Client: A phenylalanine stands out near the start of this target, in a helical stretch rich in lysines. The protein is the SXP/RAL-2 family protein Ani s 5-like cation-binding domain-containing protein from Panagrolaimus.

The target sequence is: MSSSKREEMKKLFVDTIASTLNDEQKKKFNDIIDNKDLTKQQMRDQIKSFCESCGDATAAKFQEVHGKFEAKKAEYAAKIKENEGKLSAETKALLAQAKTIHEDLTITHAQEHEKMQALLGGAPASAKDELKALGEPFTDLLK

My 63-residue minibinder starts as: DDEEDIMESLLDLAEELVDNGNINKAIIVLRIIFLFFSGYFGEDILFAVIIKILEKMEEKKKQ

Predicted structure:
Amino acid sequence: MSSSKREEMKKLFVDTIASTLNDEQKKKFNDIIDNKDLTKQQMRDQIKSFCESCGDATAAKFQEVHGKFEAKKAEYAAKIKENEGKLSAETKALLAQAKTIHEDLTITHAQEHEKMQALLGGAPASAKDELKALGEPFTDLLK
Amino acid sequence: DDEEDIMESLLDLAEELVDNGNINKAIIVLRIIFLFFSGYFGEDILFAVIIKILEKMEEKKKQ
Repeated sequence: MSSSKREEMKKLFVDTIASTLNDEQKKKFNDIIDNKDLTKQQMRDQIKSFCESCGDATAAKFQEVHGKFEAKKAEYAAKIKENEGKLSAETKALLAQAKTIHEDLTITHAQEHEKMQALLGGAPASAKDELKALGEPFTDLLK
Repeated sequence: DDEEDIMESLLDLAEELVDNGNINKAIIVLRIIFLFFSGYFGEDILFAVIIKILEKMEEKKKQ
């Protein structure tokens, strides 16, 4: 996977959350998100604590973004559940397995990525092709 | 390779859906991107991107 895609997303995250931070604070923020040894729970907690230590404006921005994210996760889960009967059995199996991996906050992001790579690499070609075009089947369902 | 191809296809589709104002469809695509690829990007990084995309979609829906 190209590292430039990850760096592009990292820059957008920093710009979205840390718009109130000076250059020194941005460096410290980047040190947290670049720490590959943190579990998903630890990273979430360290970012929250760091943003709170940077003042009320930064703490408020973090809470705003985090709250929107949690609400969207719940909305996404509900929409998938409503439509899972329209998916192939292979795609439903992949989504269920991916959900279990995603919900494990005790692993690092790198460990999650490795598990997802293994899941997708072991999937049938037809299921992988369906995922590449997943939006089209879902867009038909949402007409 | 397959992972990268799937990810890029879904990202391109999400951008197209946002540009066309198809908000409900974009939400489903973004959910799949988040589910499979949050480990690659980091969950916090990916949710900031998703929030920015959703804000763009809400602006288009109101228009």

Consultant: That is target F13. Every structure and binding verdict here is computed, not measured. Each candidate is built on and compared with the incumbent, the best design so far.

Client: Which way does R31Q+E43K shift affinity?

Consultant: Downward, by prediction. The binder loses a positive charge on helix 2 and reverses a negative one on helix 3. Neither this candidate nor the start docks reliably, so contacts cannot explain it. The start remains the incumbent.

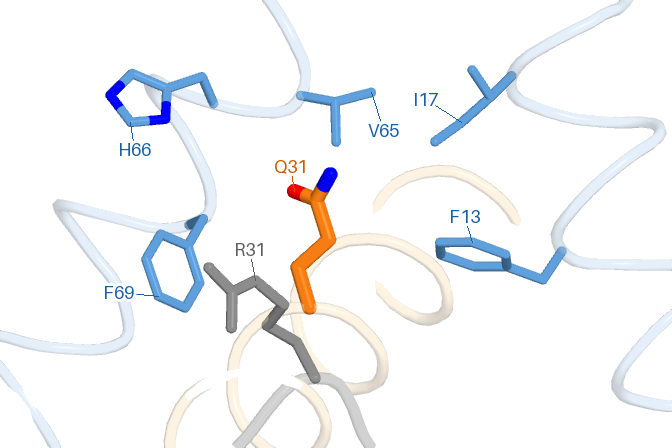
R31Q near target F13, H66 and F69, with the old binder overlaid on the new pose, the old side chain gray, the new orange and target residues blue. The close-ups each come from a single predicted structure, whose polar contacts are dashed; the text follows the consensus of the predictions, so the two can differ.

Client: What is the expected outcome of I32V+D44F+I45F?

Consultant: Probably diminished binding. The edits trim a side chain on binder helix 2 and put adjacent aromatic rings on helix 3. The placement stays uncertain, and the edits are dropped.

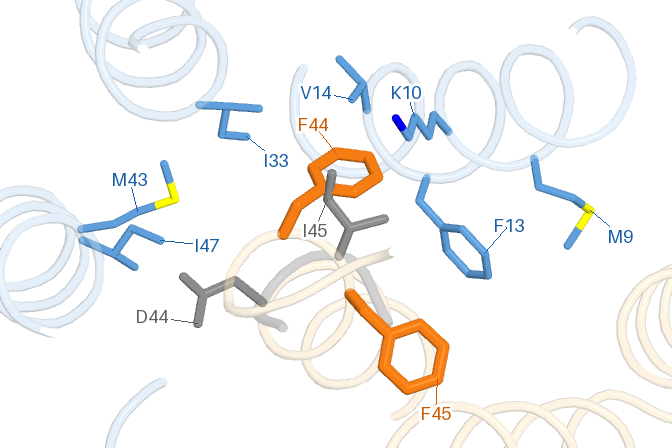
D44F+I45F among target M9, F13, I33 and I47.

Client: After S9D+L35K, how well does it bind?

Consultant: Less well, the prediction suggests. Binder helix 1 gains an acid, and helix 2 trades a hydrophobic leucine for a charge. There is no dependable complex to interpret, and the start stays.

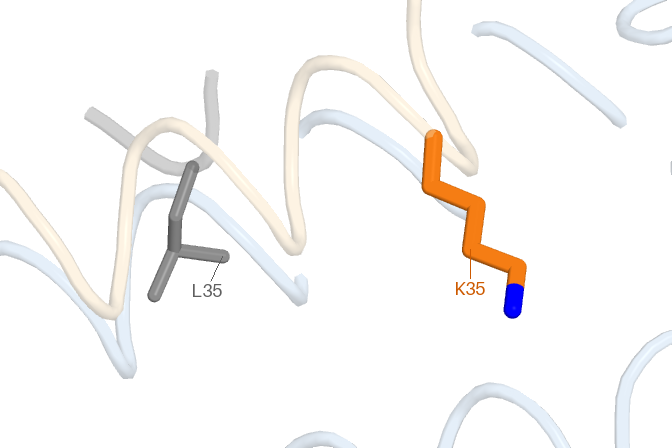
L35K, with the old binder overlaid on the new pose and no target residue near enough to draw.

Client: Which way does E4T+L13Q+V49L move affinity?

Consultant: Predicted affinity rises, making this the incumbent. A credible pose now appears. Binder Q13 hydrogen-bonds to the backbone of target K132, G135 and E136, which a leucine side chain cannot do. Binder L49 rests against target M9, while binder T4 grazes target M1. The new amide and the longer hydrophobic side chain may both help, but neither is tested alone.

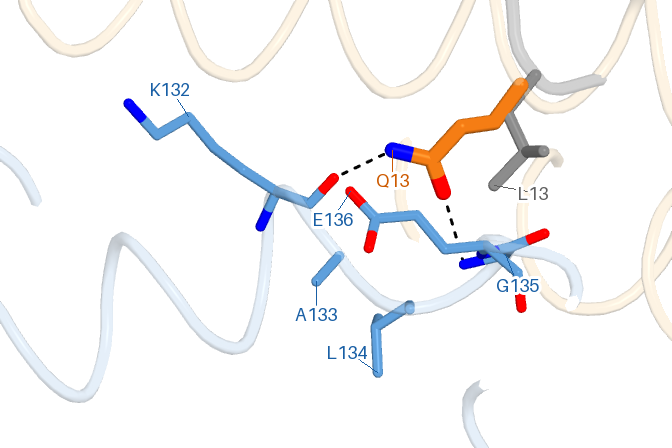
L13Q beside target K132, G135 and E136.

Client: What should I expect from S9L+K52E?

Consultant: Improved binding is predicted, and both edits carry forward. Binder position 9 gives up a hydrogen bond to the backbone of target K132 but still lies against that residue, whose long carbon chain may suit leucine. Binder position 52 touches target L12 with either charge. Elsewhere, binder I27 gains target I80, and binder I28 and V29 gain target L134, while some contacts with target Y76 and K73 go. The benefit could partly be this repacking.

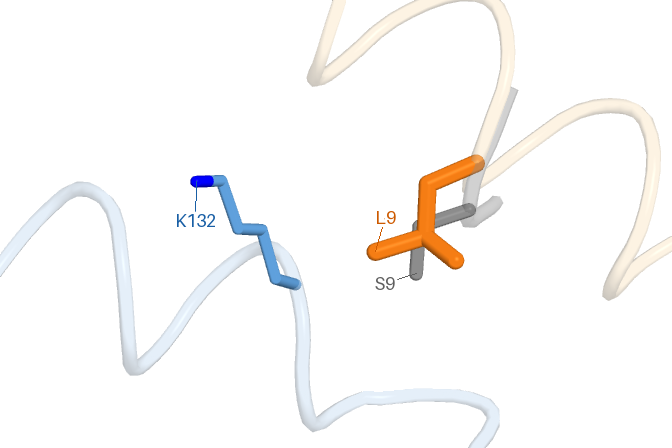
S9L beside target K132.

Client: How well does it bind after F34R+I45F+A48L?

Consultant: Far less well in the prediction, so the incumbent stands. In it, binder F34 meets target F69 and H102, binder I45 sits among target M9, K10, F13 and I33, and binder A48 touches target F13 and T16. The candidate has no reliable placement. Added charge or bulk may disrupt these largely hydrophobic contacts.

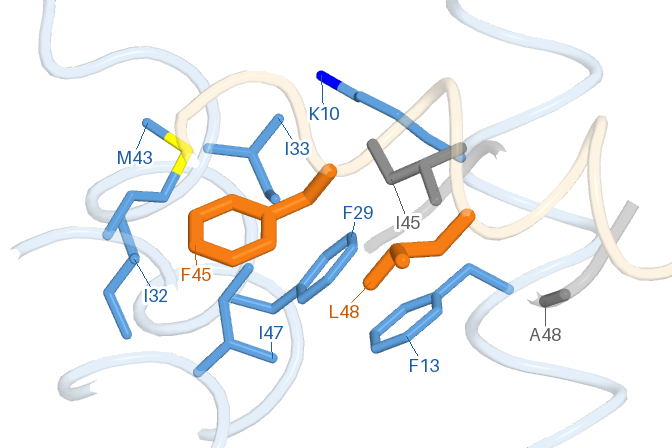
I45F+A48L overlaid on the incumbent's pose, near target F13, F29 and I33.

Client: Where does T4E+Y40K+I51Q take affinity?

Consultant: Sharply downward, as modelled, and the edits are dropped. Binder T4 only brushes target M1, but binder Y40 lies against target M1, R6 and H113, and binder I51 against target V65, K68 and F69. With the edits, the docking becomes uncertain. Lysine may be repelled by target R6, and glutamine may be too polar to replace isoleucine.

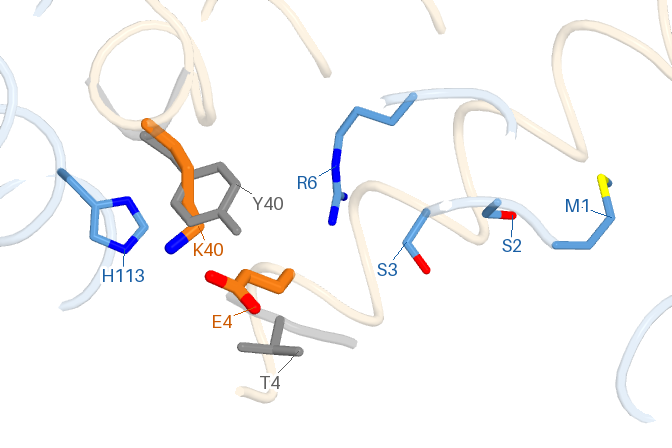
Y40K+T4E with target M1, S2, R6 and H113.

Client: What is the likely result of F34R+D44F+I45F?

Consultant: Greatly diminished predicted binding, so nothing carries forward. The incumbent's D44 touches target F13 and I47 and hydrogen-bonds to target H66. A phenylalanine side chain cannot make that bond, though the edits at binder positions 34 and 45 could equally explain why no convincing pose remains.

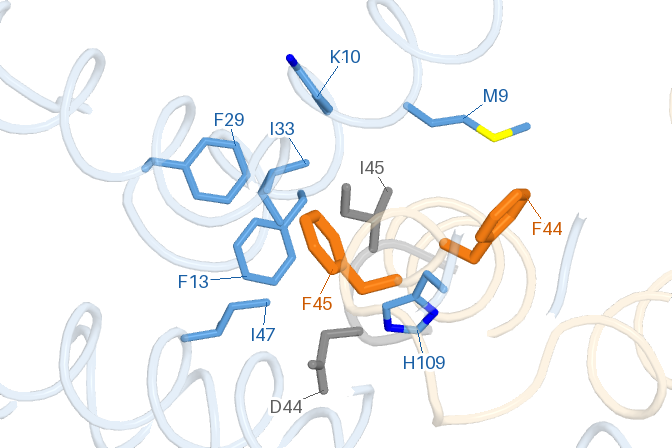
I45F+D44F overlaid on the incumbent's pose, near target M9, F13, I33 and I47.

Client: And after Y40K+D44F, how does it bind?

Consultant: It is expected to bind far less well, and the incumbent holds. The edits remove the binder tyrosine that hydrogen-bonds to the backbone of target S2 and S3, and the aspartate that bonds to target H66. The pose becomes unreliable even with binder I45 intact, but either edit could be responsible.

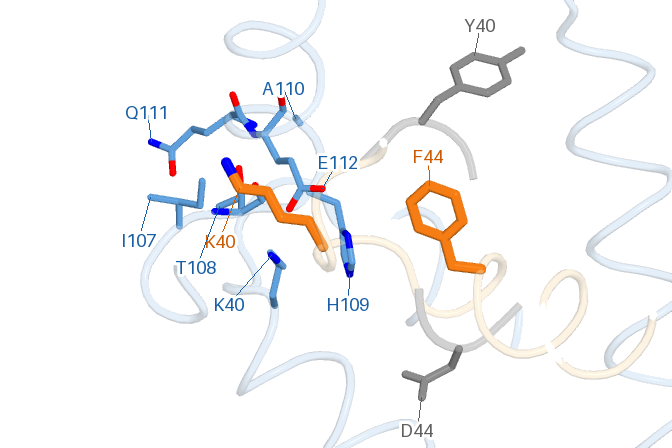
Y40K+D44F overlaid on the incumbent's pose, with target K40, H109 and E112.

Client: In which direction does R31E+I45F+I51Q shift affinity?

Consultant: Predicted affinity drops steeply, so these are set aside. This time there is a pose to read. Binder E31 still touches target I80 but loses arginine's salt bridge to target E84, as two acids cannot form one. Binder F45 keeps target M9, K10 and F13 but loses I33. Binder Q51 leaves target V65 and F69 and only skims K68. Each loss plausibly contributes.

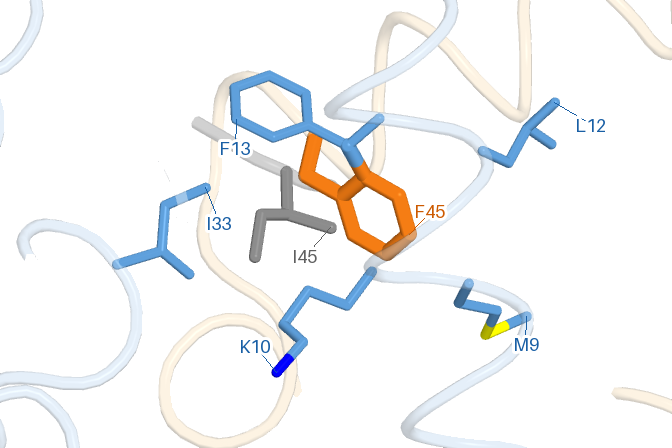
I45F among target M9, K10, F13 and I33.

Client: What outcome is expected for Q13L+I45F?

Consultant: Much weaker computed binding, leaving the incumbent in place. Binder Q13, which lies against target G135, reverts to leucine, while a rigid ring replaces binder I45 beside target F13. No trustworthy pose results. Every candidate containing I45F fares worse, which suggests a poor fit, but that edit never comes alone.

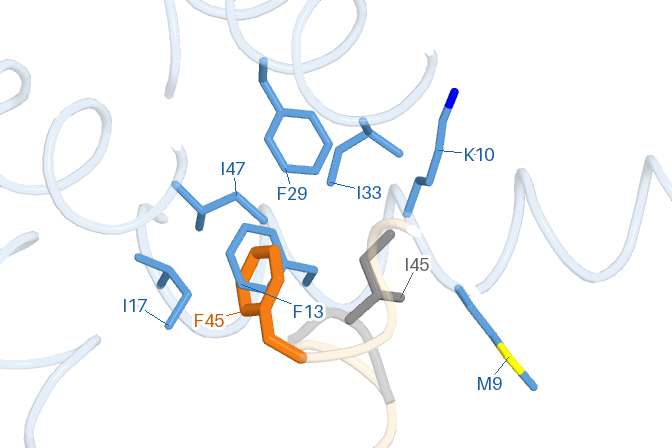
I45F overlaid on the incumbent's pose, near target M9, F13 and I33.

Client: With K25R+F34I+F36I, how well does it bind?

Consultant: Far less well by prediction, so none is kept. Binder F36 spans target L94, L95, A98, M116, L120 and L131, whereas I36 reaches only L120. Binder I34 keeps target F69 but trades H102 for K73. Binder R25 still hydrogen-bonds around target T139, while binder R31 loses its bridge to target E84. Isoleucine may simply be too small to replace these rings.

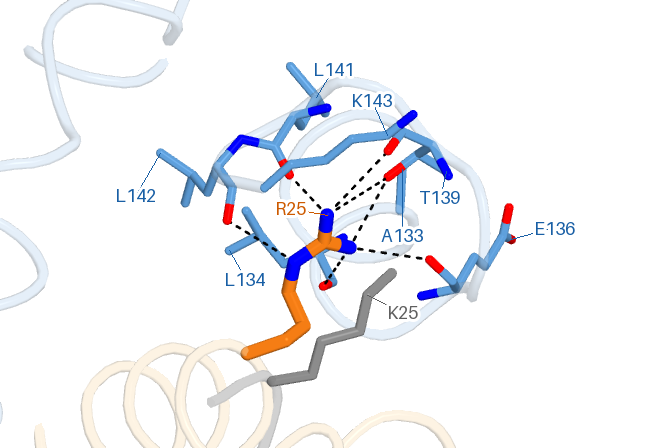
K25R near target L134, T139 and L142.

Client: Which way does affinity go with R31E+D44F+E52I?

Consultant: Far downward in the model, and the incumbent stays. The edits remove the groups behind binder R31's bridge to target E84 and binder D44's bond to target H66. Isoleucine at binder position 52 might suit target L12, but without a settled pose I cannot tell.

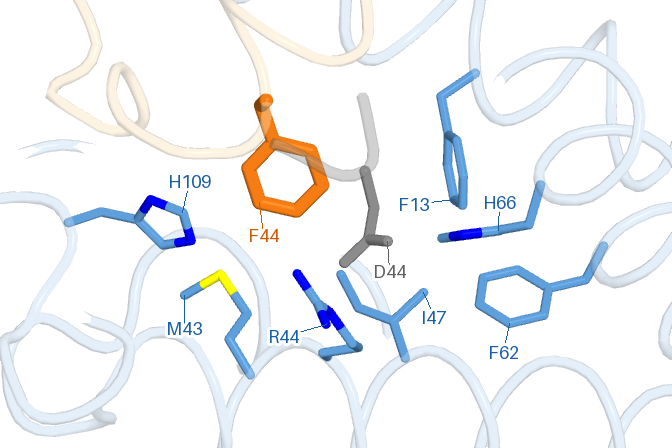
D44F overlaid on the incumbent's pose, near target F13, R44, I47 and H66.

Client: What do you expect of Q13L+F34R?

Consultant: Binding is predicted to weaken greatly, so both are dropped. The binder loses its glutamine beside target G135, and a flexible, charged arginine replaces its ring against target F69 and H102. Either change could account for the docking becoming doubtful.

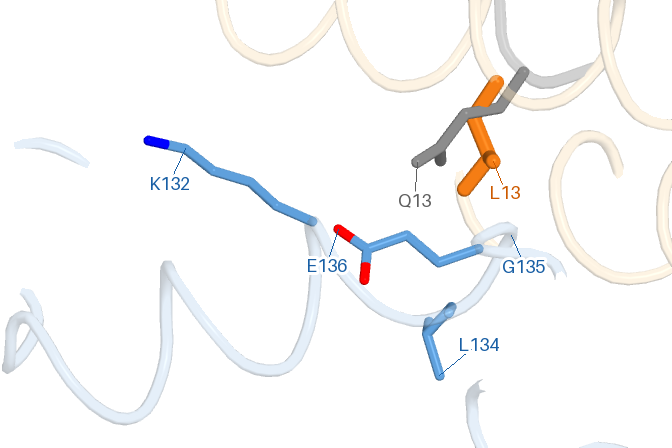
Q13L overlaid on the incumbent's pose, beside target K132, G135 and E136.

Client: After L11S+F47L, how well does it bind?

Consultant: Much less well, as computed, and the incumbent remains. Binder L11 leans on target K5, and binder F47 on target H66 and F69. The candidate cannot be placed with confidence. Both edits shrink hydrophobic side chains, and the lost contact between aromatic rings may matter too.

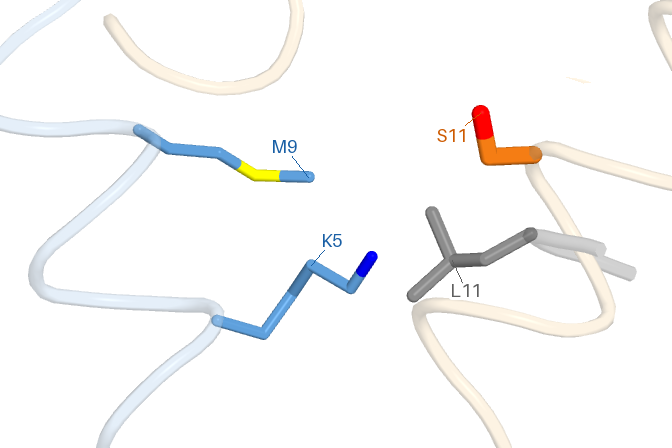
L11S overlaid on the incumbent's pose, near target K5 and M9.

Client: Which way does I27L+Y40M+L49W shift affinity?

Consultant: Upward in the prediction, and it becomes the incumbent. Binder L27 keeps target Y76 and exchanges I80 for K79. Binder W49 covers target K5 as well as M9, as suits a broad ring. Binder M40 gives up tyrosine's hydrogen bonds but touches target S2 and H113. Those bonds therefore seem dispensable here, and any harm from Y40K may come from its charge. No single edit can take the credit.

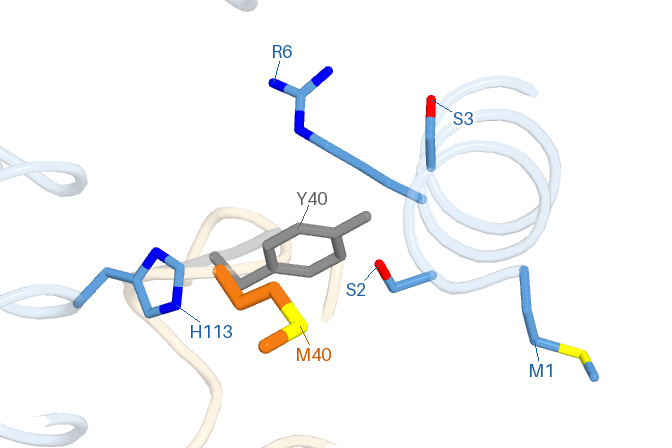
Y40M with target M1, S2, R6 and H113.

Client: Which design is best overall?

Consultant: That one, which carries E4T+S9L+L13Q+I27L+Y40M+V49W+K52E. It has a confidently modelled interface and is predicted to bind far better than the start.

Its sequence is: DDETDIMELLLDQAEELVDNGNINKALIVLRIIFLFFSGMFGEDILFAWIIEILEKMEEKKKQ

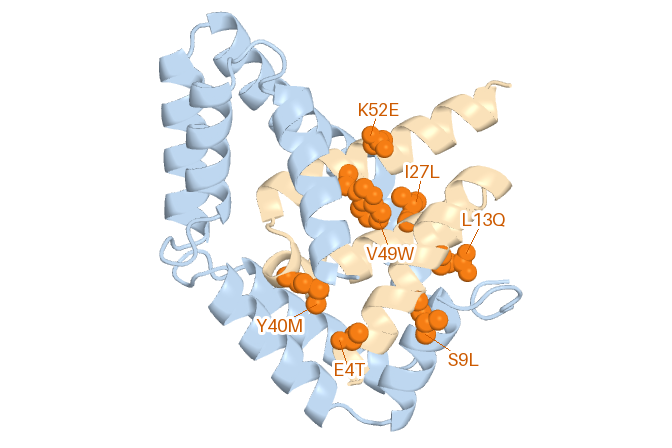
The final complex, with the target pale blue, the binder pale orange and side chains that differ from the start as orange spheres.

Client: So what does this target want from a binder?

Consultant: The predictions favor a broad hydrophobic interface with closely fitted shapes, although grouped edits make each position's role an inference. They favor aromatic rings at binder 34 and 47 against target F69, and at binder 36 against target L94, L95, A98 and L120. Isoleucine suits binder 45, beside target F13, and binder 51, beside target V65 and F69. The best design also has leucines at 9, 11 and 27, an uncharged methionine at 40, and a large hydrophobic side chain at 49 over target M9.

Among polar residues, they favor binder Q13 by target G135, binder R31 paired with target E84, and binder D44 paired with target R44 and H66. They argue against shrinking the binder's aromatic side chains, placing phenylalanine at 44 or 45, putting positive charge at 34 or 40, reversing the charge at 31, or making 11 or 51 polar.